# Interface edits in a minibinder against a Cetobacterium DUF4402 protein

The target is a DUF4402 domain-containing protein from Cetobacterium.

Target sequence: MKKLLILLSLTTAMTAFGAPQGNSEESATMNINATVIKPLTITAKDMKFGTVIQGTSATATGQYTIDGEPGEKFEVTLSDLQSLKRTGSDDILDISFENFVIPHNLDGSGKASFNMVGTISPTNETLTGEYTGSITARVQYQ

Starting binder sequence: SLEARRSYRNMILSMMKILLRIMKKAGSEYYDELLALRDELDAAGDKVTYDDSYQFNKRFSELTKKFKAEEAAKQ

Folding the sequences together gives this model.
């Protein structure tokens, strides 16, 4: 009885992944850029009527001044306007305004401004006392 | 931005509302004209340009001048 030894040789076919090494140096440039600008600020001169006699009219001028990066564009956001309110009561005093223009650009010195001109006309029936109101302006670069 | 344009428009509307109240108390002949102008600005929506809002404010200013002249004439 001849025992047949079958030697199963497993030949692993090695695929030629060793493509010739060329110069495989790869690079990419990431540019990094920044622009640094001045902060945007706003200040106000109050609209002050002082003492106004009943039955008379008065005018007063308030001003917003904006400072920032020369030549840059900005936007102004205004609060809602209400009539002036008497301190300690619900009584009001109406105020009217002249037309005004909101600037959108800082000048060559990094400045912009606008005025608001208000008029009050308390009647002989207007309660005496202190009347106050406010307008808030916010600024941001475009 | 829409917020900034909206705020300018809304300020002008607020000024119109105040003057309407003053005109009503005074019995001004310009009350209905200002009311129509306010309604026109309100109908234009809150996306109007700054220039659009400024043009409405010019028309409002003309009515303010007429009202002041009317009040001056009453003594």
């Amino acid at each position: 009885m001849k025992k047949l030894l079958i030697l199963l040789s497993l030949t692993t076919a090695m695929t030629a992944f060793g493509a010739p090494q060329g110069n495989s140096e790869e690079s990419a440039t990431m540019n990094i850029n920044a622009t640094v600008i001045k902060p945007l600020t706003i200040t106000a001169k109050d609209m002050k009527f002082g003492t106004v006699i009943q039955g008379t009219s008065a005018t007063a001028t308030g001003q917003y001044t904006i400072d920032g990066e020369p030549g840059e564009k900005f936007e102004v956001t205004l609060s809602d306007l209400q009539s002036l309110k008497r301190t300690g009561s619900d009584d009001i005093l109406d105020i009217s305004f002249e037309n005004f223009v909101i600037p959108h650009n800082l000048d060559g010195s990094g400045k912009a401004s606008f005025n608001m001109v208000g008029t009050i006309s308390p009647t002989n029936e207007t309660l005496t006392g202190e009347y106050t109101g406010s307008i808030t302006a916010r600024v941001q670069y475009q | 931005s829409l917020e900034a344009r909206r705020s300018y428009r809304n300020m002008i509307l607020s000024m119109m509302k105040i003057l309407l109240r003053i005109m009503k108390k005074a019995g001004s002949e310009y009350y209905d004209e200002l009311l129509a102008l306010r309604d026109e600005l309100d109908a234009a929506g809150d996306k109007v340009t700054y220039d659009d809002s400024y043009q409405f404010n010019k028309r409002f200013s003309e009515l303010t001048k007429k009202f002041k002249a009317e009040e001056a004439a009453k003594q």

All structures and outcomes described here are computed predictions, and no binding has been measured.

1. The first mutant combines S1M and K58V. Binder S1, in the N-terminal loop, hydrogen bonds to target E75 through both backbone and side chain, while K58 in helix 3 only grazes target N99. In terms of predicted binding, the pair makes the binder far inferior to the starting design, which remains the incumbent. The mutant cannot be placed reliably on the target. Removing the serine hydroxyl may contribute, but the effects of the two edits cannot be separated.

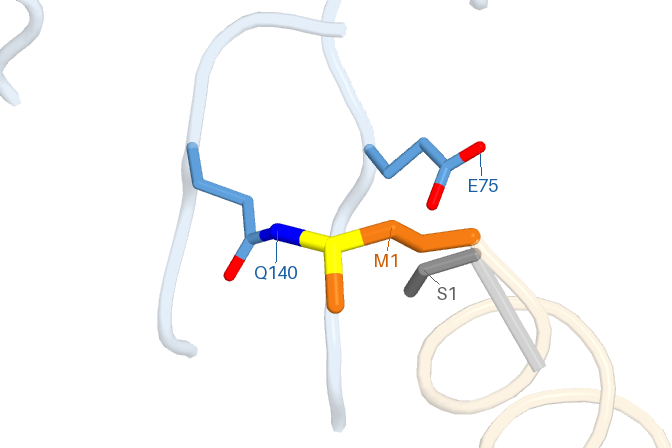
S1M beside target E75 and Q140, with the old side chain in gray, the new one in orange and target residues in blue. Throughout, dashed lines are the polar contacts of just the one model drawn; the description keeps to bonds found in a majority of the models.

2. N57T replaces a helix 3 asparagine that lies against target N99 and hydrogen bonds to it. With this edit, the binder is predicted to hold the target far less firmly. No dependable bound arrangement emerges. Threonine lacks the amide and branches close to the backbone, a shape that may suit this helical site poorly.

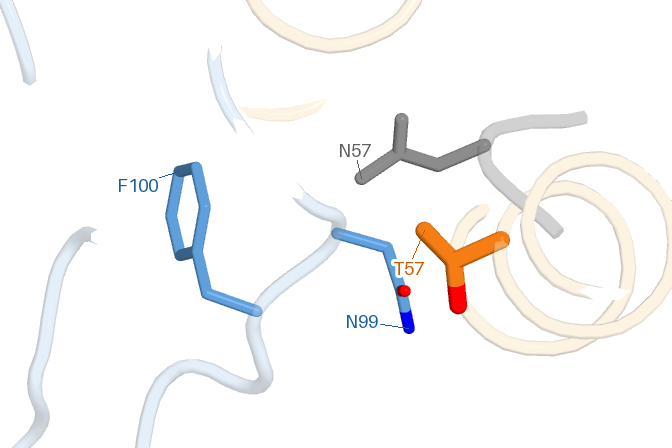
N57T beside target N99 and F100.

3. E3Y alters a helix 1 glutamate that rests on target T77 and forms a salt bridge with target R138. The predicted verdict is a loss. The binder's position becomes uncertain, so the tyrosine's contacts are unknown. A neutral ring cannot reproduce the charge pairing with R138, which plausibly accounts for the decline.

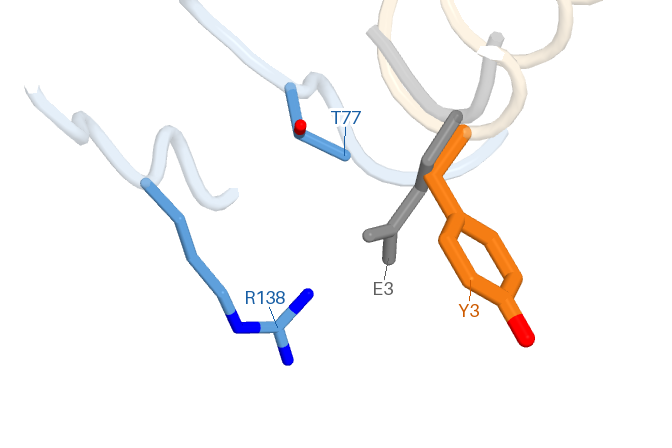
E3Y with target T77 and R138.

4. F60Y adds a hydroxyl to a helix 3 phenylalanine that has no consistent contact with the target. In modelled binding, this makes the binder far superior to the incumbent, and the edit is carried forward. Y60 hydrogen bonds to the backbone of target F97. Binder N57 also gains a bond to the backbone of target F100, while binder Y50 loses its bond to that of target V76. The hydroxyl probably lets the ring reach an available backbone group, fastening helix 3 along this target loop.

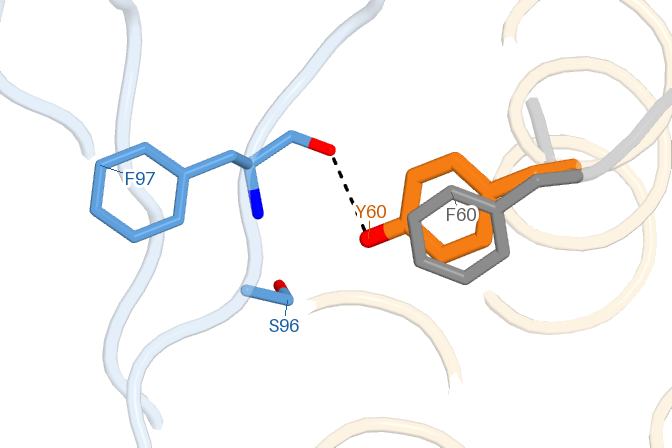
F60Y near target S96 and F97.

5. I22R substitutes arginine for a helix 1 isoleucine that sits against target D94. The binder is expected to grip the target much more weakly as a result. R22 still contacts D94 but forms no salt bridge with it. A bridge from binder K25 to D94 disappears, as does the bond from binder Y60 to target F97. Despite the nearby acid, the site seems to suit a compact hydrophobic side chain better than a long, charged one.

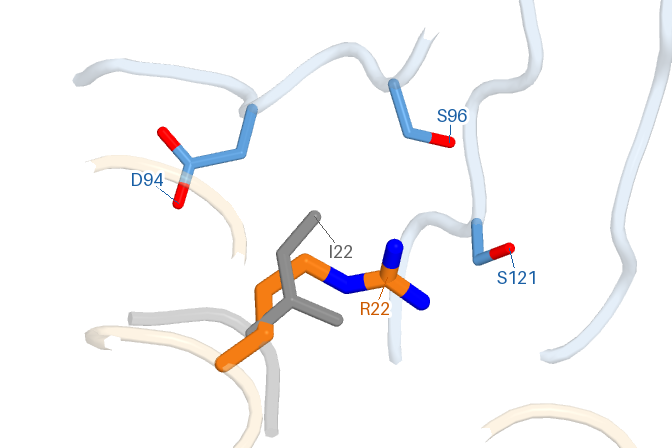
I22R with target D94, S96 and S121.

6. I18M and S61K are made together. I18 in helix 1 contacts target L81 and D94, and S61 in helix 3 contacts target N99. The computed verdict on the pair is a loss. M18 keeps L81 but exchanges D94 for target Q82 and S83, while K61 stays against N99. Binder K68 gains a salt bridge to target E98, but binder K25 loses its bridge to D94 and binder N57 its hydrogen bond to N99. Either shifted packing at position 18 or crowding at 61 could be responsible.

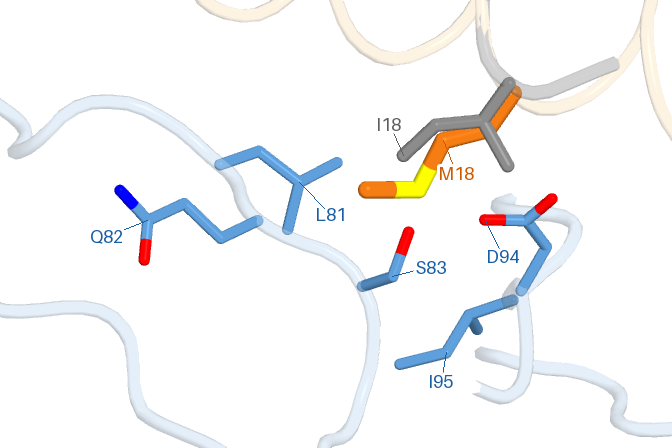
I18M among target L81, Q82, S83 and D94.

7. A4T enlarges a helix 1 alanine that lies against target E75. For binding the target, the mutant is predicted to be inferior to the incumbent. T4 touches target V76 as well as E75, binder Y54 gains a hydrogen bond to target N99, and the bridge from binder K25 to target D94 is lost. These contacts do not clearly explain the result; threonine's greater bulk or weaker preference for helices may matter.

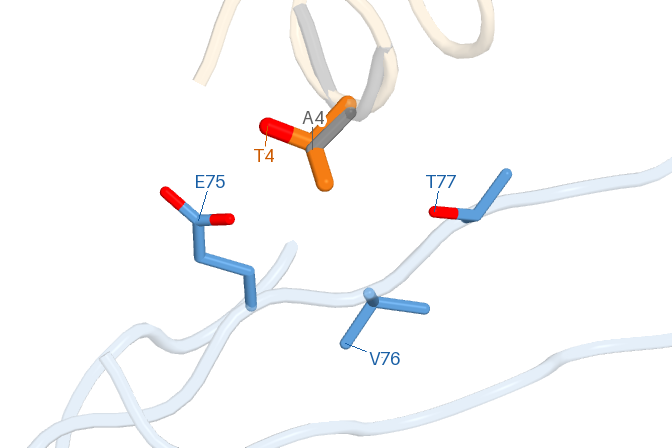
A4T beside target E75, V76 and T77.

8. T64N changes a helix 3 threonine that makes no lasting contact with the target. With this edit, the modelled binder holds the target more firmly, and T64N joins F60Y in the incumbent. N64 only brushes target S96 and F97, but binder K68 gains a hydrogen bond to target T119. The benefit may be indirect, with an unbranched residue letting the helix settle differently. The bridge from binder K25 to target D94 is lost here too, so it appears dispensable.

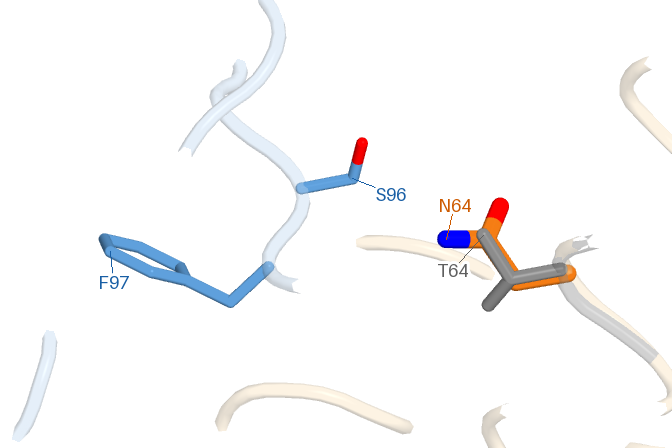
T64N near target S96 and F97.

9. S7R replaces a helix 1 serine that nestles against target T77 and L78 and hydrogen bonds to the L78 backbone. The prediction is a large loss. R7 retains T77 and forms a salt bridge with target D80, but gives up both interactions with L78. A small hydroxyl side chain probably allows a close approach to this strand, for which a flexible ion pair is a poor substitute.

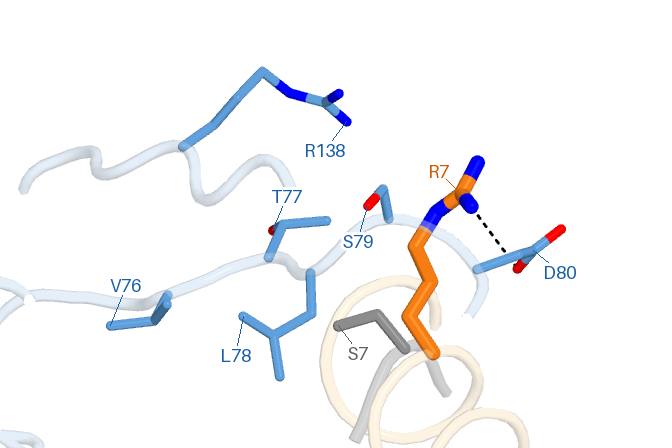
S7R with target T77, L78, D80 and R138.

10. R21S is paired with Y60L. R21 in helix 1 forms a salt bridge with target D94, while Y60 in helix 3 leans on target F97 and bonds to its backbone. In predicted binding, the mutant falls far below the incumbent. Neither new residue keeps a stable hold on the target. Binder M15 also loses its packing with target F100, binder N57 its bond to the F100 backbone, and binder K68 its bond to target T119. Given the effect of F60Y, removing the tyrosine probably contributes, though the share due to R21S is unknown.

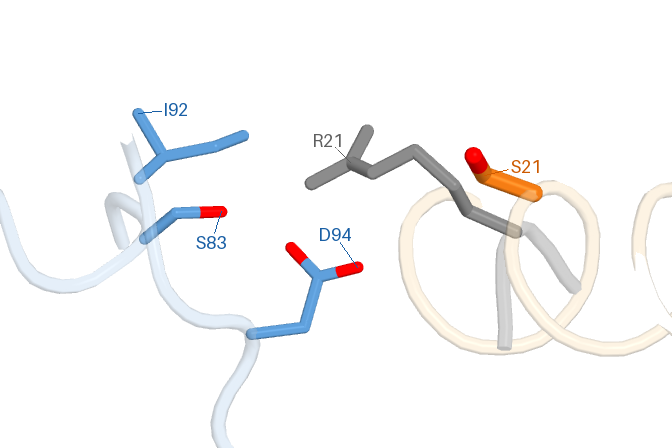
R21S near target S83, I92 and D94.

11. I22K and K68R change the helix 1 isoleucine beside target D94 and the helix 3 lysine that touches and hydrogen bonds to target T119. With both edits, the binder is predicted to hold on much less tightly. K22 only skims target D94 and S96, and R68 trades T119 for a glancing contact with target E98. Either edit could be costly, although the result agrees with I22R in suggesting that long, positive side chains fit position 22 poorly.

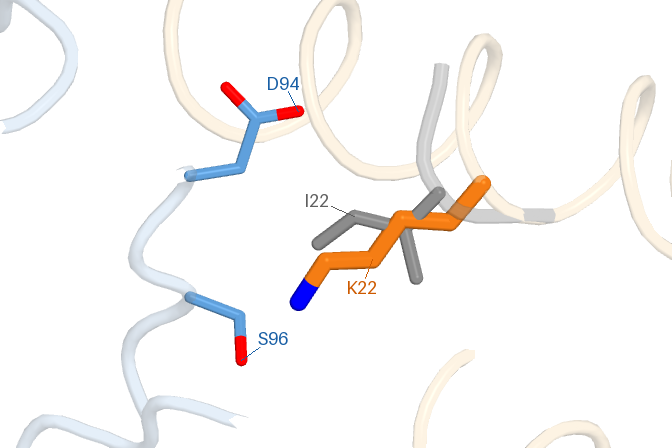
I22K beside target D94 and S96.

12. K58E and S61G both lie in helix 3, where K58 grazes target N99 and S61 rests against it. The computed verdict is a large gain, and both edits enter the incumbent. E58 and G61 themselves scarcely contact N99. However, binder Y60 now packs against it, and binder Y54 gains hydrogen bonds to target H104 and the backbone of target I102. Glycine may make room for the loop to lie closer, or the charge reversal may favor a better seating of the helix; neither edit can be credited alone.

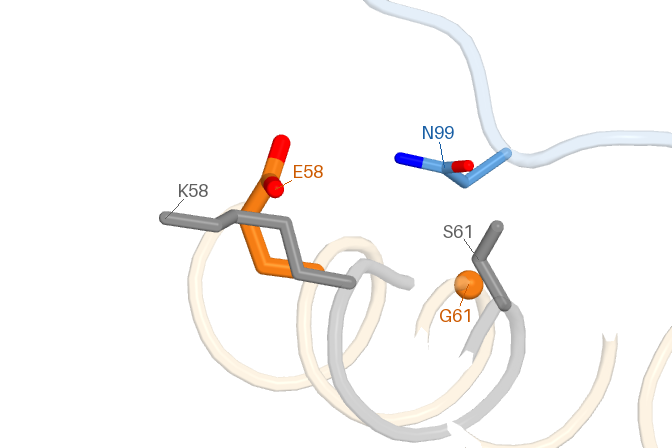
S61G and K58E with target N99.

13. N64E puts an acid in place of the helix 3 asparagine, which now lightly touches target F97 and E98. In terms of predicted binding, the mutant is on par with the incumbent, and the edit is not kept. E64 lies against E98 with no evident penalty for the like charges. The position seems to accept more than one unbranched polar residue.

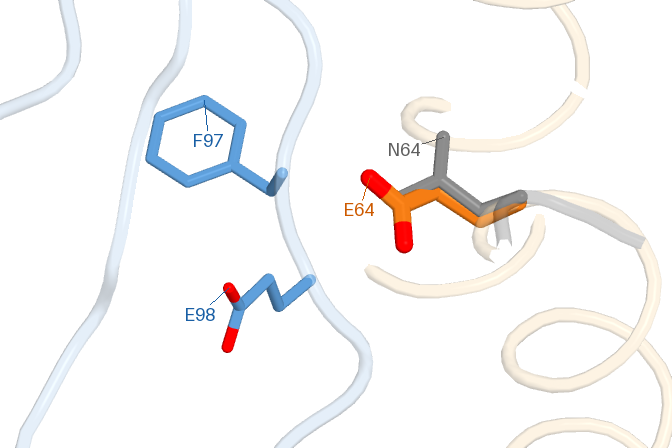
N64E beside target F97 and E98.

14. A4Y is combined with N57I. A4 in helix 1 contacts target E75, while N57 in helix 3 lies on target N99 and bonds to the backbone of target F100. The resulting binder is expected to hold the target less firmly. Y4 spreads over target E75, V76, T77 and Q140, hydrogen bonding to Q140, and I57 contacts N99 and F100 without the backbone bond. Packing is lost between binder S7 and target L78, and between binder Y60 and N99. The new side chains may displace their neighbors, though neither edit is isolated.

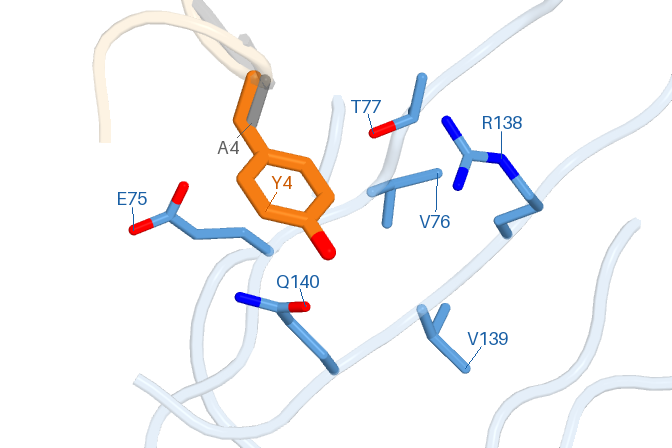
A4Y among target E75, V76, T77 and Q140.

15. M15V shortens a helix 1 methionine that reaches target F97 and F100. The modelled verdict is a large loss. V15 contacts only F97, and binder Y60 no longer rests against target N99. Methionine's length and flexibility probably let it span both phenylalanines, whereas valine, although hydrophobic, falls short.

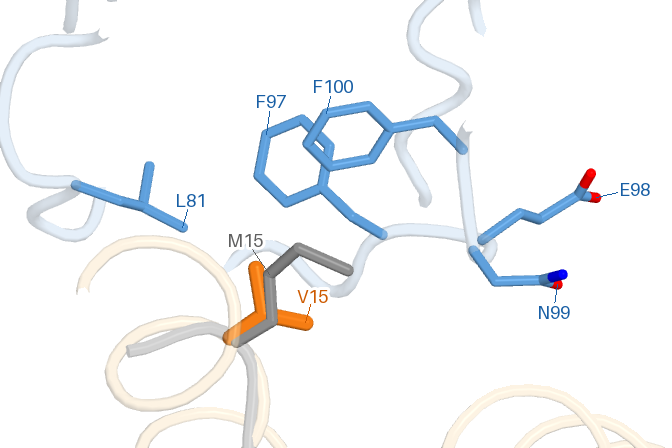
M15V with target L81, F97, N99 and F100.

16. Y8M and N57S alter two residues that hydrogen bond to the backbone of target F100. Y8 in helix 1 also packs against F100 and target I102, and N57 in helix 3 against target N99. Predicted binding is about level with that of the incumbent, which stays in place. M8 retains I102, while S57 makes only faint contact with N99 and F100. Binder S1 gains a hydrogen bond to target Q140, and binder Y50 touches and bonds to target E75, but binder Y54 loses its bond to target H104. The new contacts may offset the losses, and the bonds to F100 appear not to be essential here.

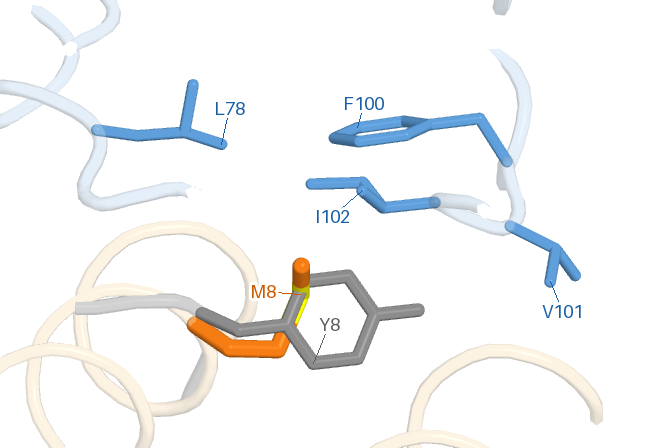
Y8M near target L78, F100, V101 and I102.

17. Y8Q alone replaces the same helix 1 tyrosine, with its contacts to target F100 and I102. With glutamine there, the binder's predicted hold is weaker. Q8 keeps I102 and bonds to the backbone of target V76 instead of F100. Binder Y50 again engages target E75, but binder Y54 loses its bonds to both I102 and target H104. Comparison with the Y8M mutant suggests that hydrophobic character matters at position 8, although that mutant also carries N57S.

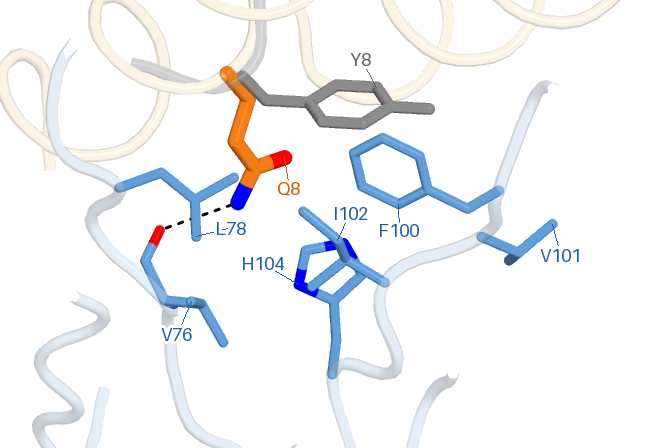
Y8Q among target V76, F100, I102 and H104.

18. N57Q and Y60L both fall in helix 3. N57 bonds to the backbone of target F100, Y60 touches target F97 and bonds to its backbone, and both contact target N99. The predicted verdict is a loss. Q57 preserves the asparagine's contacts and adds a backbone hydrogen bond to N99, whereas L60 makes no persistent contact. The missing tyrosine is therefore the likelier cause, though the pairing leaves this unproven.

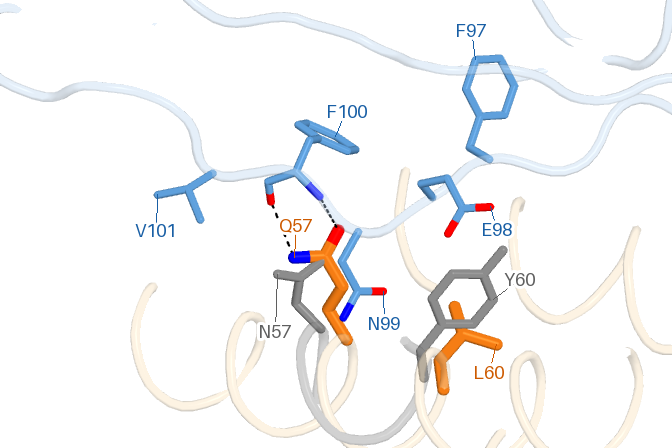
N57Q and Y60L alongside target residues F97 to V101.

The best design overall is mutant 12, which carries K58E, F60Y, S61G and T64N. Its interface is modelled with confidence, and it is predicted to bind far better than the starting design.

Final binder sequence: SLEARRSYRNMILSMMKILLRIMKKAGSEYYDELLALRDELDAAGDKVTYDDSYQFNERYGELNKKFKAEEAAKQ

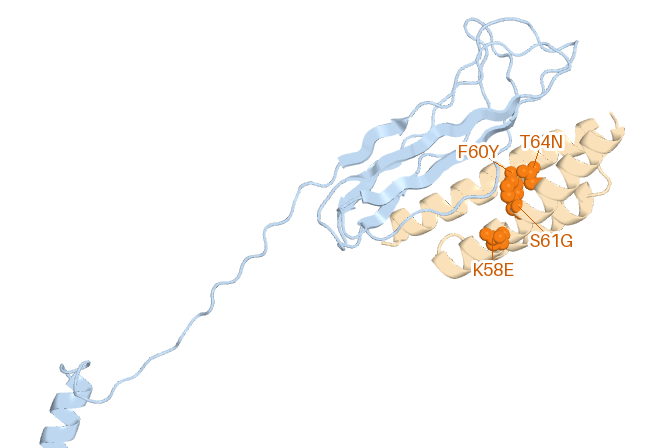
The whole final complex, with the target in pale blue, the binder in pale orange and the side chains that differ from the start as orange spheres.

The predictions favor a binder that engages this target with two helices. Helix 1 supplies most of the hydrophobic packing: binder Y8, M11, M15 and I18 together cover target L78, L81, F97, F100, I102 and I135. Position 15 appears to need a long nonpolar side chain, and position 8 a large, mostly hydrophobic one. Beside the target strand from E75 to L78, small residues are preferred, namely alanine at binder position 4 and a backbone-bonding serine at 7, with glutamate favored over tyrosine at 3. The best design also keeps binder S1 on target E75 and binder R21 and I22 on target D94, although of these only I22 is tested alone.

Along helix 3, the predictions favor hydrogen bonds to the target loop from F97 to H104. The clearest preference is for tyrosine at binder position 60, reaching the F97 backbone, supported by binder Y54 and N57 on the same loop and binder K68 on target E98 and T119. Glutamate at 58 and glycine at 61 are favored as a pair, and either asparagine or glutamate serves at 64. The predictions argue against long, positive side chains at binder positions 7 and 22, even with target acids nearby, and against shortening M15, placing glutamine at 8, removing Y60, or introducing β-branched residues at 4 and 57.